Interviewer: The target is a bacteriophage protein from Pseudomonadota: MHGAISLIPGVVRLRGFENDTHKTDVNGIPPHSVAMIVDGGDATEIAKTIALKKTPGSGTFGDTTINVRNHYGLSTPVRFSRPVDVPVYVELSITAFEGYTTLVGDRIKTAIAKYINTIVIGDNVYLARLYSPANLPGDEEGKTYDINSLKIGRSAHALAESNLKIAFNEAPVCNIDNINVVVT

The starting minibinder is: MRFTAAARRRRNYRVRRVRLRRFRDEDSGEYFYVLMLYFSPRDDGGHNRERYSDVFVLNEDELDELEREVPDDSDIARLLDRELDRLRR

Folding the sequences together gives this model.
Amino acid sequence: MHGAISLIPGVVRLRGFENDTHKTDVNGIPPHSVAMIVDGGDATEIAKTIALKKTPGSGTFGDTTINVRNHYGLSTPVRFSRPVDVPVYVELSITAFEGYTTLVGDRIKTAIAKYINTIVIGDNVYLARLYSPANLPGDEEGKTYDINSLKIGRSAHALAESNLKIAFNEAPVCNIDNINVVVT
Amino acid sequence: MRFTAAARRRRNYRVRRVRLRRFRDEDSGEYFYVLMLYFSPRDDGGHNRERYSDVFVLNEDELDELEREVPDDSDIARLLDRELDRLRR
Repeated sequence: MHGAISLIPGVVRLRGFENDTHKTDVNGIPPHSVAMIVDGGDATEIAKTIALKKTPGSGTFGDTTINVRNHYGLSTPVRFSRPVDVPVYVELSITAFEGYTTLVGDRIKTAIAKYINTIVIGDNVYLARLYSPANLPGDEEGKTYDINSLKIGRSAHALAESNLKIAFNEAPVCNIDNINVVVT
Repeated sequence: MRFTAAARRRRNYRVRRVRLRRFRDEDSGEYFYVLMLYFSPRDDGGHNRERYSDVFVLNEDELDELEREVPDDSDIARLLDRELDRLRR
């Protein structure tokens, strides 16, 4: 199911959660149900793919409902969700050396934003893991600065050296305009 | 190991600085480490400091493995031990 949905044009991220228990779970997923959370792609194509690929007898859970024909030819509701975007703000403090320019700063911002925008839906933003893209590994321009510190937050007013907790139905998103590179 | 390979690629460089940062995941209680190795050319003339660094993101098990593989008499071992002592306080 995951692989098939990922092939739908416009799908950029997706995550599946299953509740195989007899009780509604902490995320609100009903018993014996699957919750697909899909960023991008056509809603009807997503629903058709879920109907085709899900285990028969499993429920579907989500805030989007599309009626599709199942493999018995009956029109049935198929449910899935779109993620809630969580904007991520980043402050990077660096010491610049000879060769550093604002173009290097722009490349750092691009690398950090690309990393955050590809974090799996429902996964936390781990501060330590941002140090790798921030260092521009394998890039000659990564030799023109040292990283002093990284801070992240859900707003420019709440930057800290701590992880960001992301709910199961949330997707971290980062606009390069929300990344501030402070040169010291 | 990737740490040993990185050290070998830097034959014309000396380690100048080691920084070790520790971060705690509040949900799991697990620690993650950022190890930064800073290198300088062995014969740089002393004018412009050229940055040349490697960054490793490690969990606790990976850090333990790295500690066992670093030669005891190396500059990296000495500098890393200072960072570990600082963190253990």

All structures and binding outcomes here are computed predictions, not measurements.

Is the binder mutation D25N positive, negative or null for affinity?

Designer: Null, by prediction. Aspartate and asparagine both rest against target Y126, suggesting that this contact needs no charge. The starting design remains our baseline, the best so far.

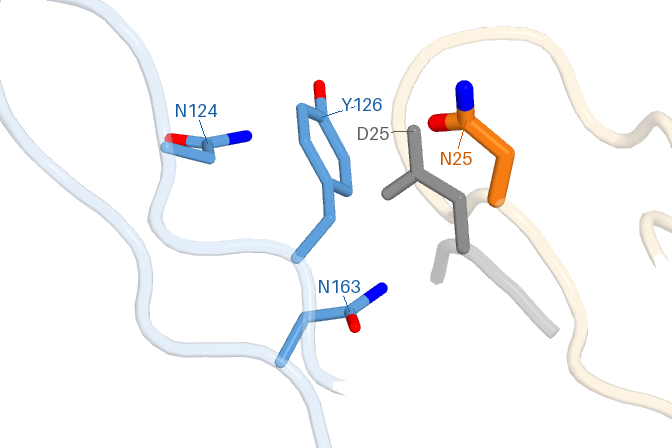
D25N, with the old side chain gray, the new one orange, and target N124, Y126 and N163 blue. The close-ups each come from a single predicted structure, whose polar contacts are dashed; only those that persist from model to model count as bonds in the text.

Interviewer: Does R21Q+D25N sacrifice binding strength?

Designer: Yes, predicted strength falls sharply, so the baseline stays. Binder R21 hydrogen-bonds to target Y131 and forms a salt bridge with E161, whereas the mutant cannot be placed reliably. Since D25N alone is tolerated, losing the arginine is the likely cause.

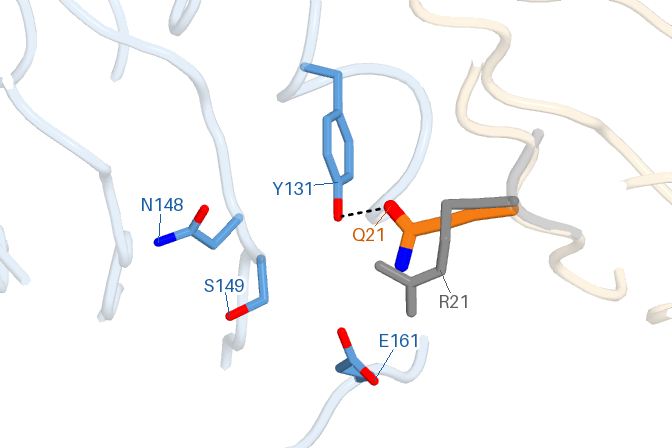
R21Q beside target Y131, N148 and E161.

Interviewer: Is F23L+D25S likely to hurt the interaction?

Designer: Yes, it is predicted to hurt and is dropped. Binder F23 lies against target L127, A128 and Y131, and binder D25 against Y126. The mutant's placement is uncertain. Smaller side chains may cover this patch poorly, though either mutation could be responsible.

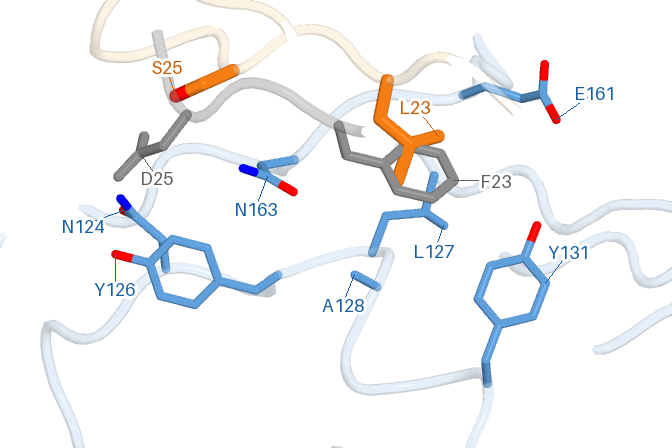
F23L+D25S beside target Y126, L127, A128 and Y131.

Interviewer: How do you rate Y38Q for affinity?

Designer: Positive, by prediction, making it the new baseline. Tyrosine leans on target D146, while glutamine hydrogen-bonds to it and touches F97. A flexible amide may suit that acidic neighbour better. Binder R19 also gains a salt bridge with D146, and binder R49 and S53 form backbone hydrogen bonds with target E98 and K143, although some other contacts disappear.

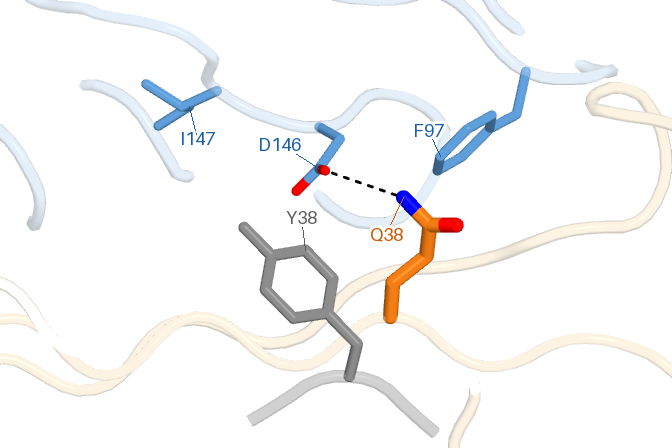
Y38Q beside target F97, D146 and I147.

Interviewer: Does E26S cost binding strength?

Designer: Yes, modelled binding weakens, so E26 stays. This binder loop residue grazes target N163 and K165, while serine grazes only N163. Attraction to the lysine may be lost, but such faint contacts explain little.

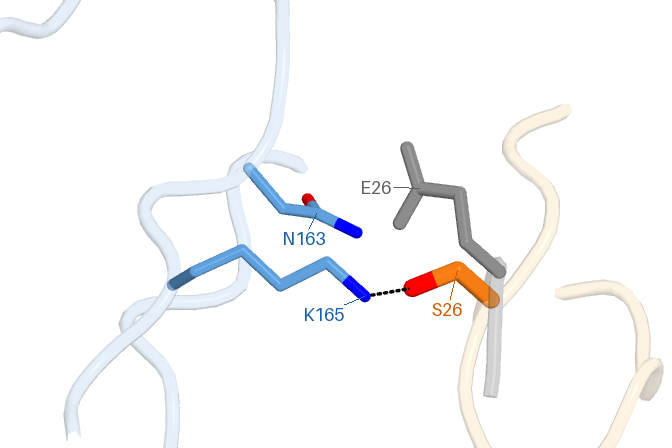
E26S beside target N163 and K165.

Interviewer: Would R9A+R19K harm the interaction?

Designer: Yes, it is expected to, and the baseline holds. Binder R9 forms a salt bridge with target E140, though near the like-charged K143; alanine makes no lasting contact. Binder K19 hydrogen-bonds to the backbone of target I147 and N148 but lacks arginine's bridge to D146. Either lost bridge could matter.

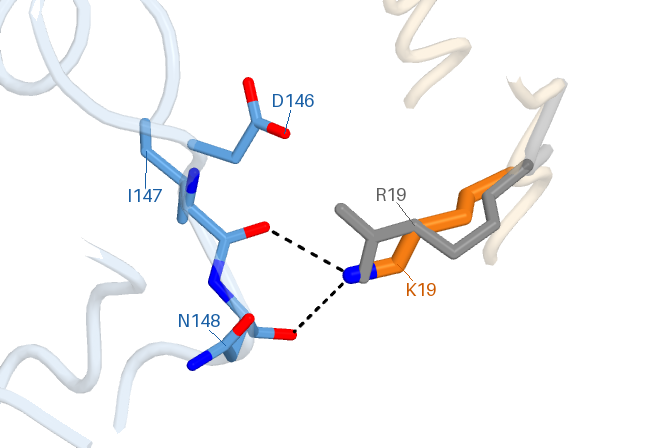
R19K beside target D146, I147 and N148.

Interviewer: Is R19S+V55Y positive, negative or null?

Designer: Strongly negative in the prediction, so neither is kept. Serine loses arginine's links to target D146 and I147. Tyrosine extends valine's contact with target N135 to Y131 and I147, and hydrogen-bonds to the latter's backbone. However, the backbone bonds to target E98 and K143 vanish, and the additions apparently cannot offset the losses.

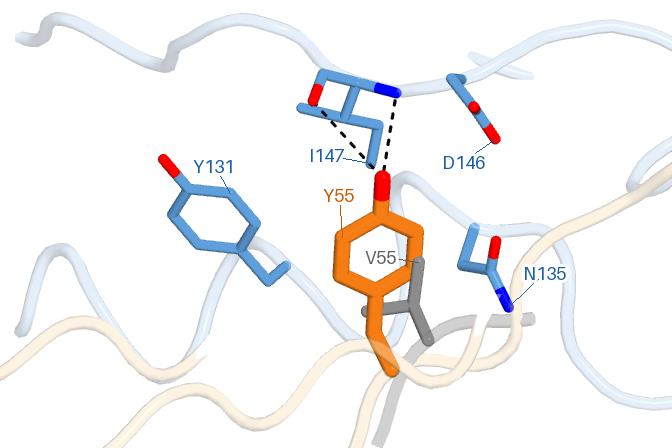
V55Y beside target Y131, N135 and I147.

Interviewer: Does R19K alone sacrifice strength?

Designer: Yes, predicted strength drops, and R19 stays. Lysine bonds to the backbone of target N148 instead of I147 and loses the D146 salt bridge, even as binder R17 picks one up. Arginine's broad charged tip may hold acid and backbone together better in this pose.

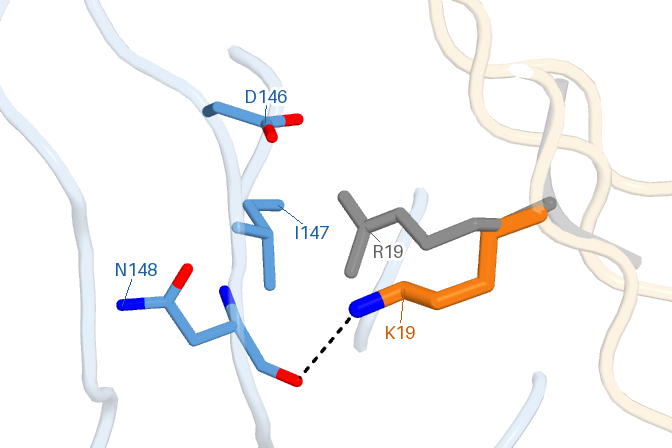
R19K beside target D146, I147 and N148.

Interviewer: Is V55H+V57S likely to hurt?

Designer: Yes, severely in the model, so the baseline stands. Binder V55 touches target N135, and binder V57 touches Y131 and S132. With both replaced, no dependable binding arrangement emerges. This strand may prefer compact nonpolar side chains, but the step cannot separate the two positions.

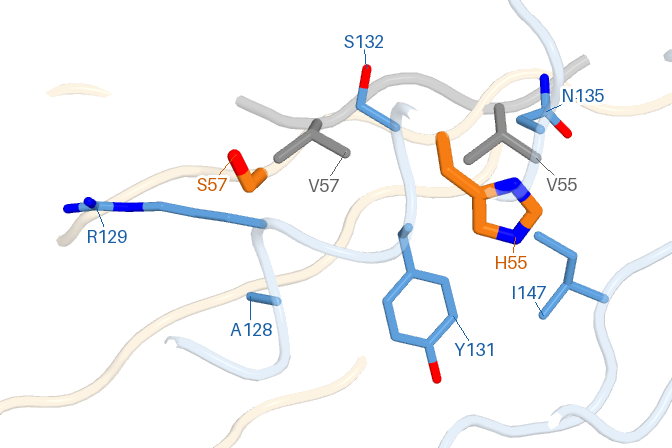
V55H+V57S beside target Y131, S132 and N135.

Interviewer: How does R21K+V57P rate?

Designer: Positive for predicted affinity, and both join the baseline. Lysine keeps the salt bridge with target E161 and adds a hydrogen bond to the N148 backbone. Proline meets target A128 and R129 in place of valine's Y131 and S132. The binder shifts, bringing its M36 onto target Y131 and breaking the bridge between its R19 and target D146. The overall fit may be better, but neither mutation earns separate credit.

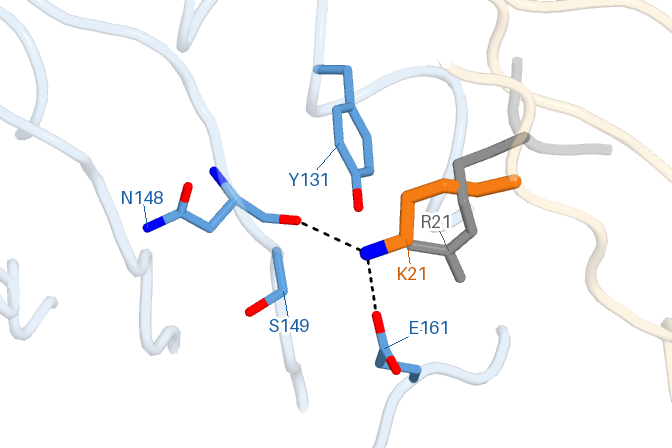
R21K beside target Y131, N148 and E161.

Interviewer: Does D27N+Q38L give up strength?

Designer: Yes, computed binding is weaker, and both are discarded. Binder D27 has a salt bridge with target K165, which asparagine only brushes. Binder Q38 lightly touches target D146 and I147, while leucine finds no steady partner. The lost charge pair is a plausible cause, though not an isolated one.

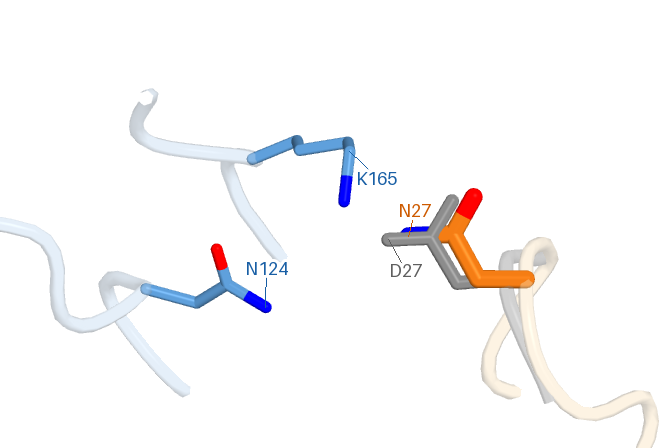
D27N beside target N124 and K165.

Interviewer: Would R16A+R19K hurt the interaction?

Designer: Yes, by prediction, so we keep the baseline. Alanine removes binder R16's salt bridge with target D146, and lysine trades R19's hydrogen bond to the target I147 backbone for glancing contacts. Binder R17 pairs with D146, apparently without making up the difference.

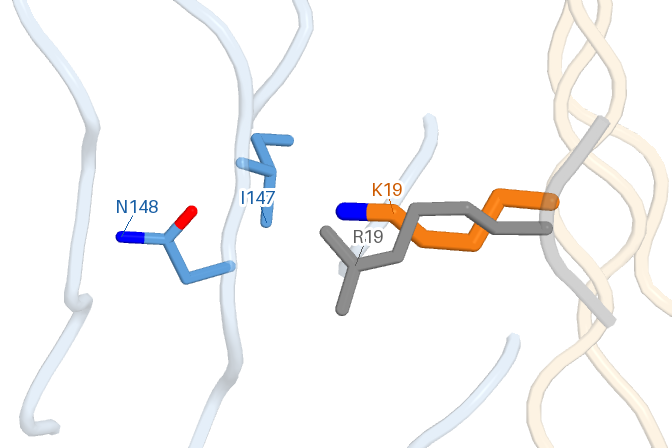
R19K beside target I147 and N148.

Interviewer: How do you rate R19K alone on this baseline?

Designer: Null for predicted affinity, and it is not adopted. Lysine again only skims target I147 and N148. Here R19 has no D146 bridge to lose, which may explain why a previously harmful mutation is tolerated. This also points to R16A as the damaging part of the preceding step, at least alongside K19.

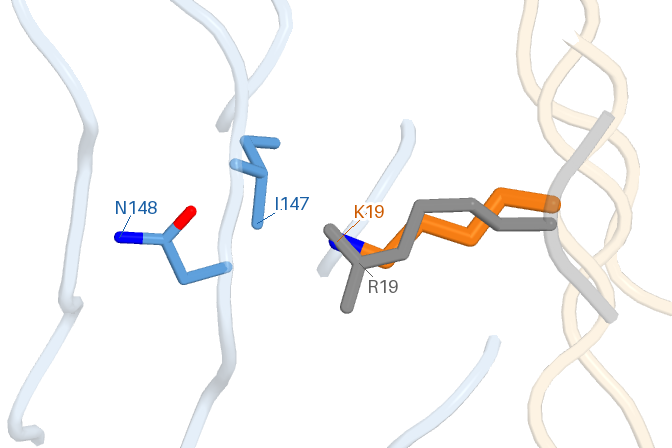
R19K beside target I147 and N148.

Interviewer: Does K21E+E50F sacrifice strength?

Designer: Yes, a great deal in the prediction, and the baseline stays. Binder position 21 loses its links to target N148 and E161, and the pose moves. Binder E50, near target E140, has a salt bridge with K143, which phenylalanine merely touches. Repulsion between binder E21 and target E161 is plausible, but both mutations remove a charge pair.

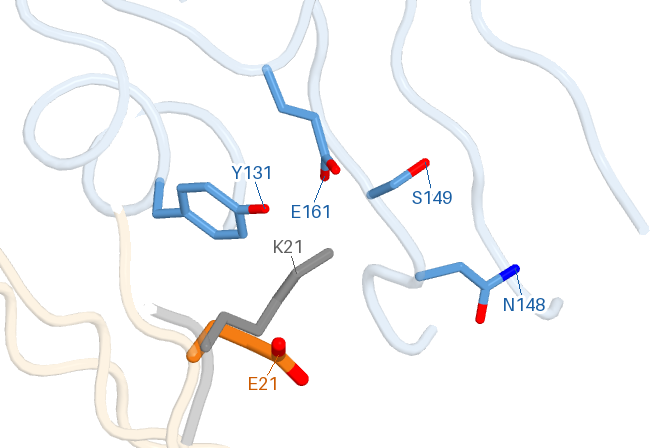
K21E beside target Y131, N148 and E161.

Interviewer: Is E50Q+V55F likely to do harm?

Designer: Yes, weaker binding is expected, so neither carries forward. Glutamine exchanges the bridge to target K143 for a hydrogen bond to the E98 backbone. Phenylalanine adds target I147 to valine's Y131 and N135 contacts, but binder M36 loses Y131. Crowding or the lost charge could be responsible.

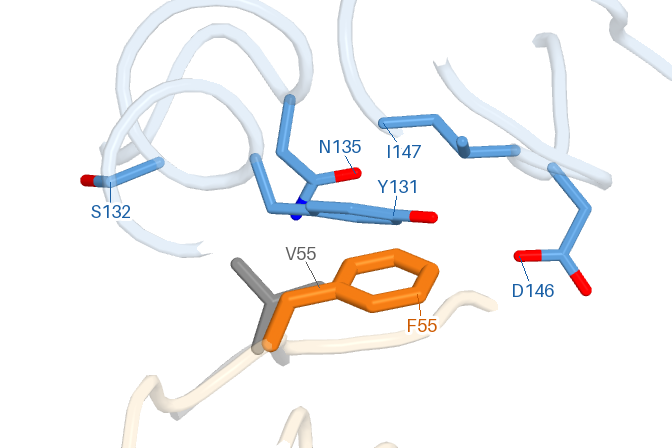
V55F beside target Y131, N135 and I147.

Interviewer: Is R24F positive, negative or null?

Designer: Null in the model, leaving the baseline unchanged. Neither side chain engages the target consistently. Binder K21 gains a hydrogen bond to target Y131 without evident benefit.

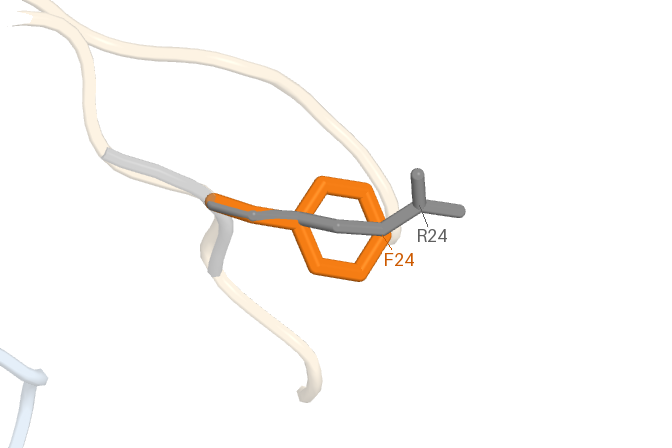
R24F, with no target residue close enough to draw.

Interviewer: Does M1S+F32D cost strength?

Designer: No, predicted strength improves, and both enter the baseline. Binder position 1 has no stable target contact either way. Binder F32 rests on target A128 and N163, while aspartate only grazes those and Y126. These contacts do not explain the gain.

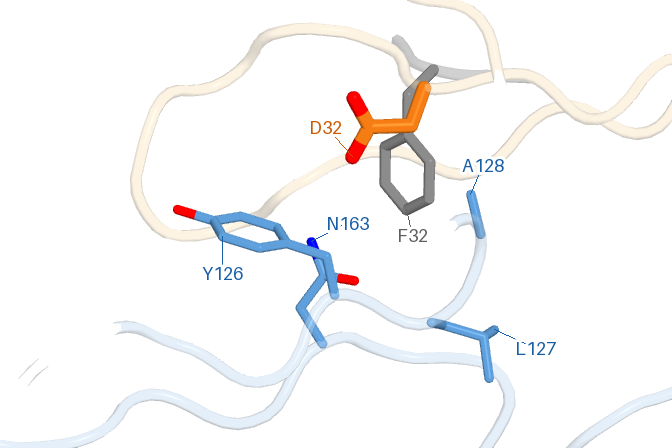
F32D beside target Y126, A128 and N163.

Interviewer: Would D81A hurt the interaction?

Designer: No, it is predicted to stay about the same, and D81 is retained. This position lies in the binder's third helix, where neither side chain keeps contact with the target.

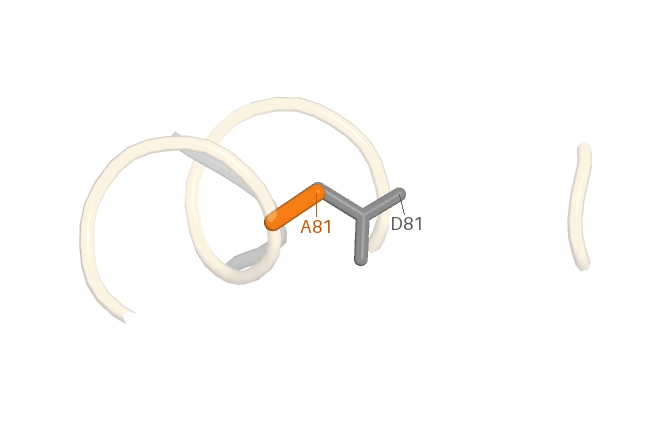
D81A, with no target residue close enough to draw.

Interviewer: Which design is best overall?

Designer: The one carrying M1S+R21K+F32D+Y38Q+V57P. It is predicted to bind far better than the start, with a confidently modelled interface.

Its sequence is: SRFTAAARRRRNYRVRRVRLKRFRDEDSGEYDYVLMLQFSPRDDGGHNRERYSDVFPLNEDELDELEREVPDDSDIARLLDRELDRLRR

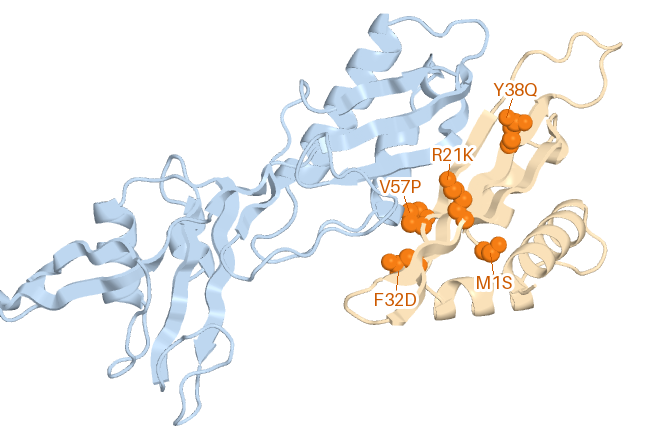
The final complex, with the target pale blue, the binder pale orange and side chains that differ from the start as orange spheres.

Interviewer: What does this target want from a binder?

Designer: The predictions favor a nonpolar strand surface around target A128 and Y131, supplied by binder F23, V34, M36, V55 and P57. Around it, they favor complementary polar groups on the binder: a positive residue at 21 for target E161, aspartate at 27 for target K165, and glutamine at 38 and arginine at 16 for target D146. Binder R19 bonds to the target backbone, though its advantage over lysine seems to depend on the pose.

They argue against neutralizing or reversing the charge at binder position 21, and against serine at 26. Designs that shrink F23, enlarge V55 or remove the acids at 27 or 50 also fare worse, though those warnings come from paired mutations. Overall, the predictions favor preserving the nonpolar patch and its surrounding charge pairs over adding bulk to reach more of the target.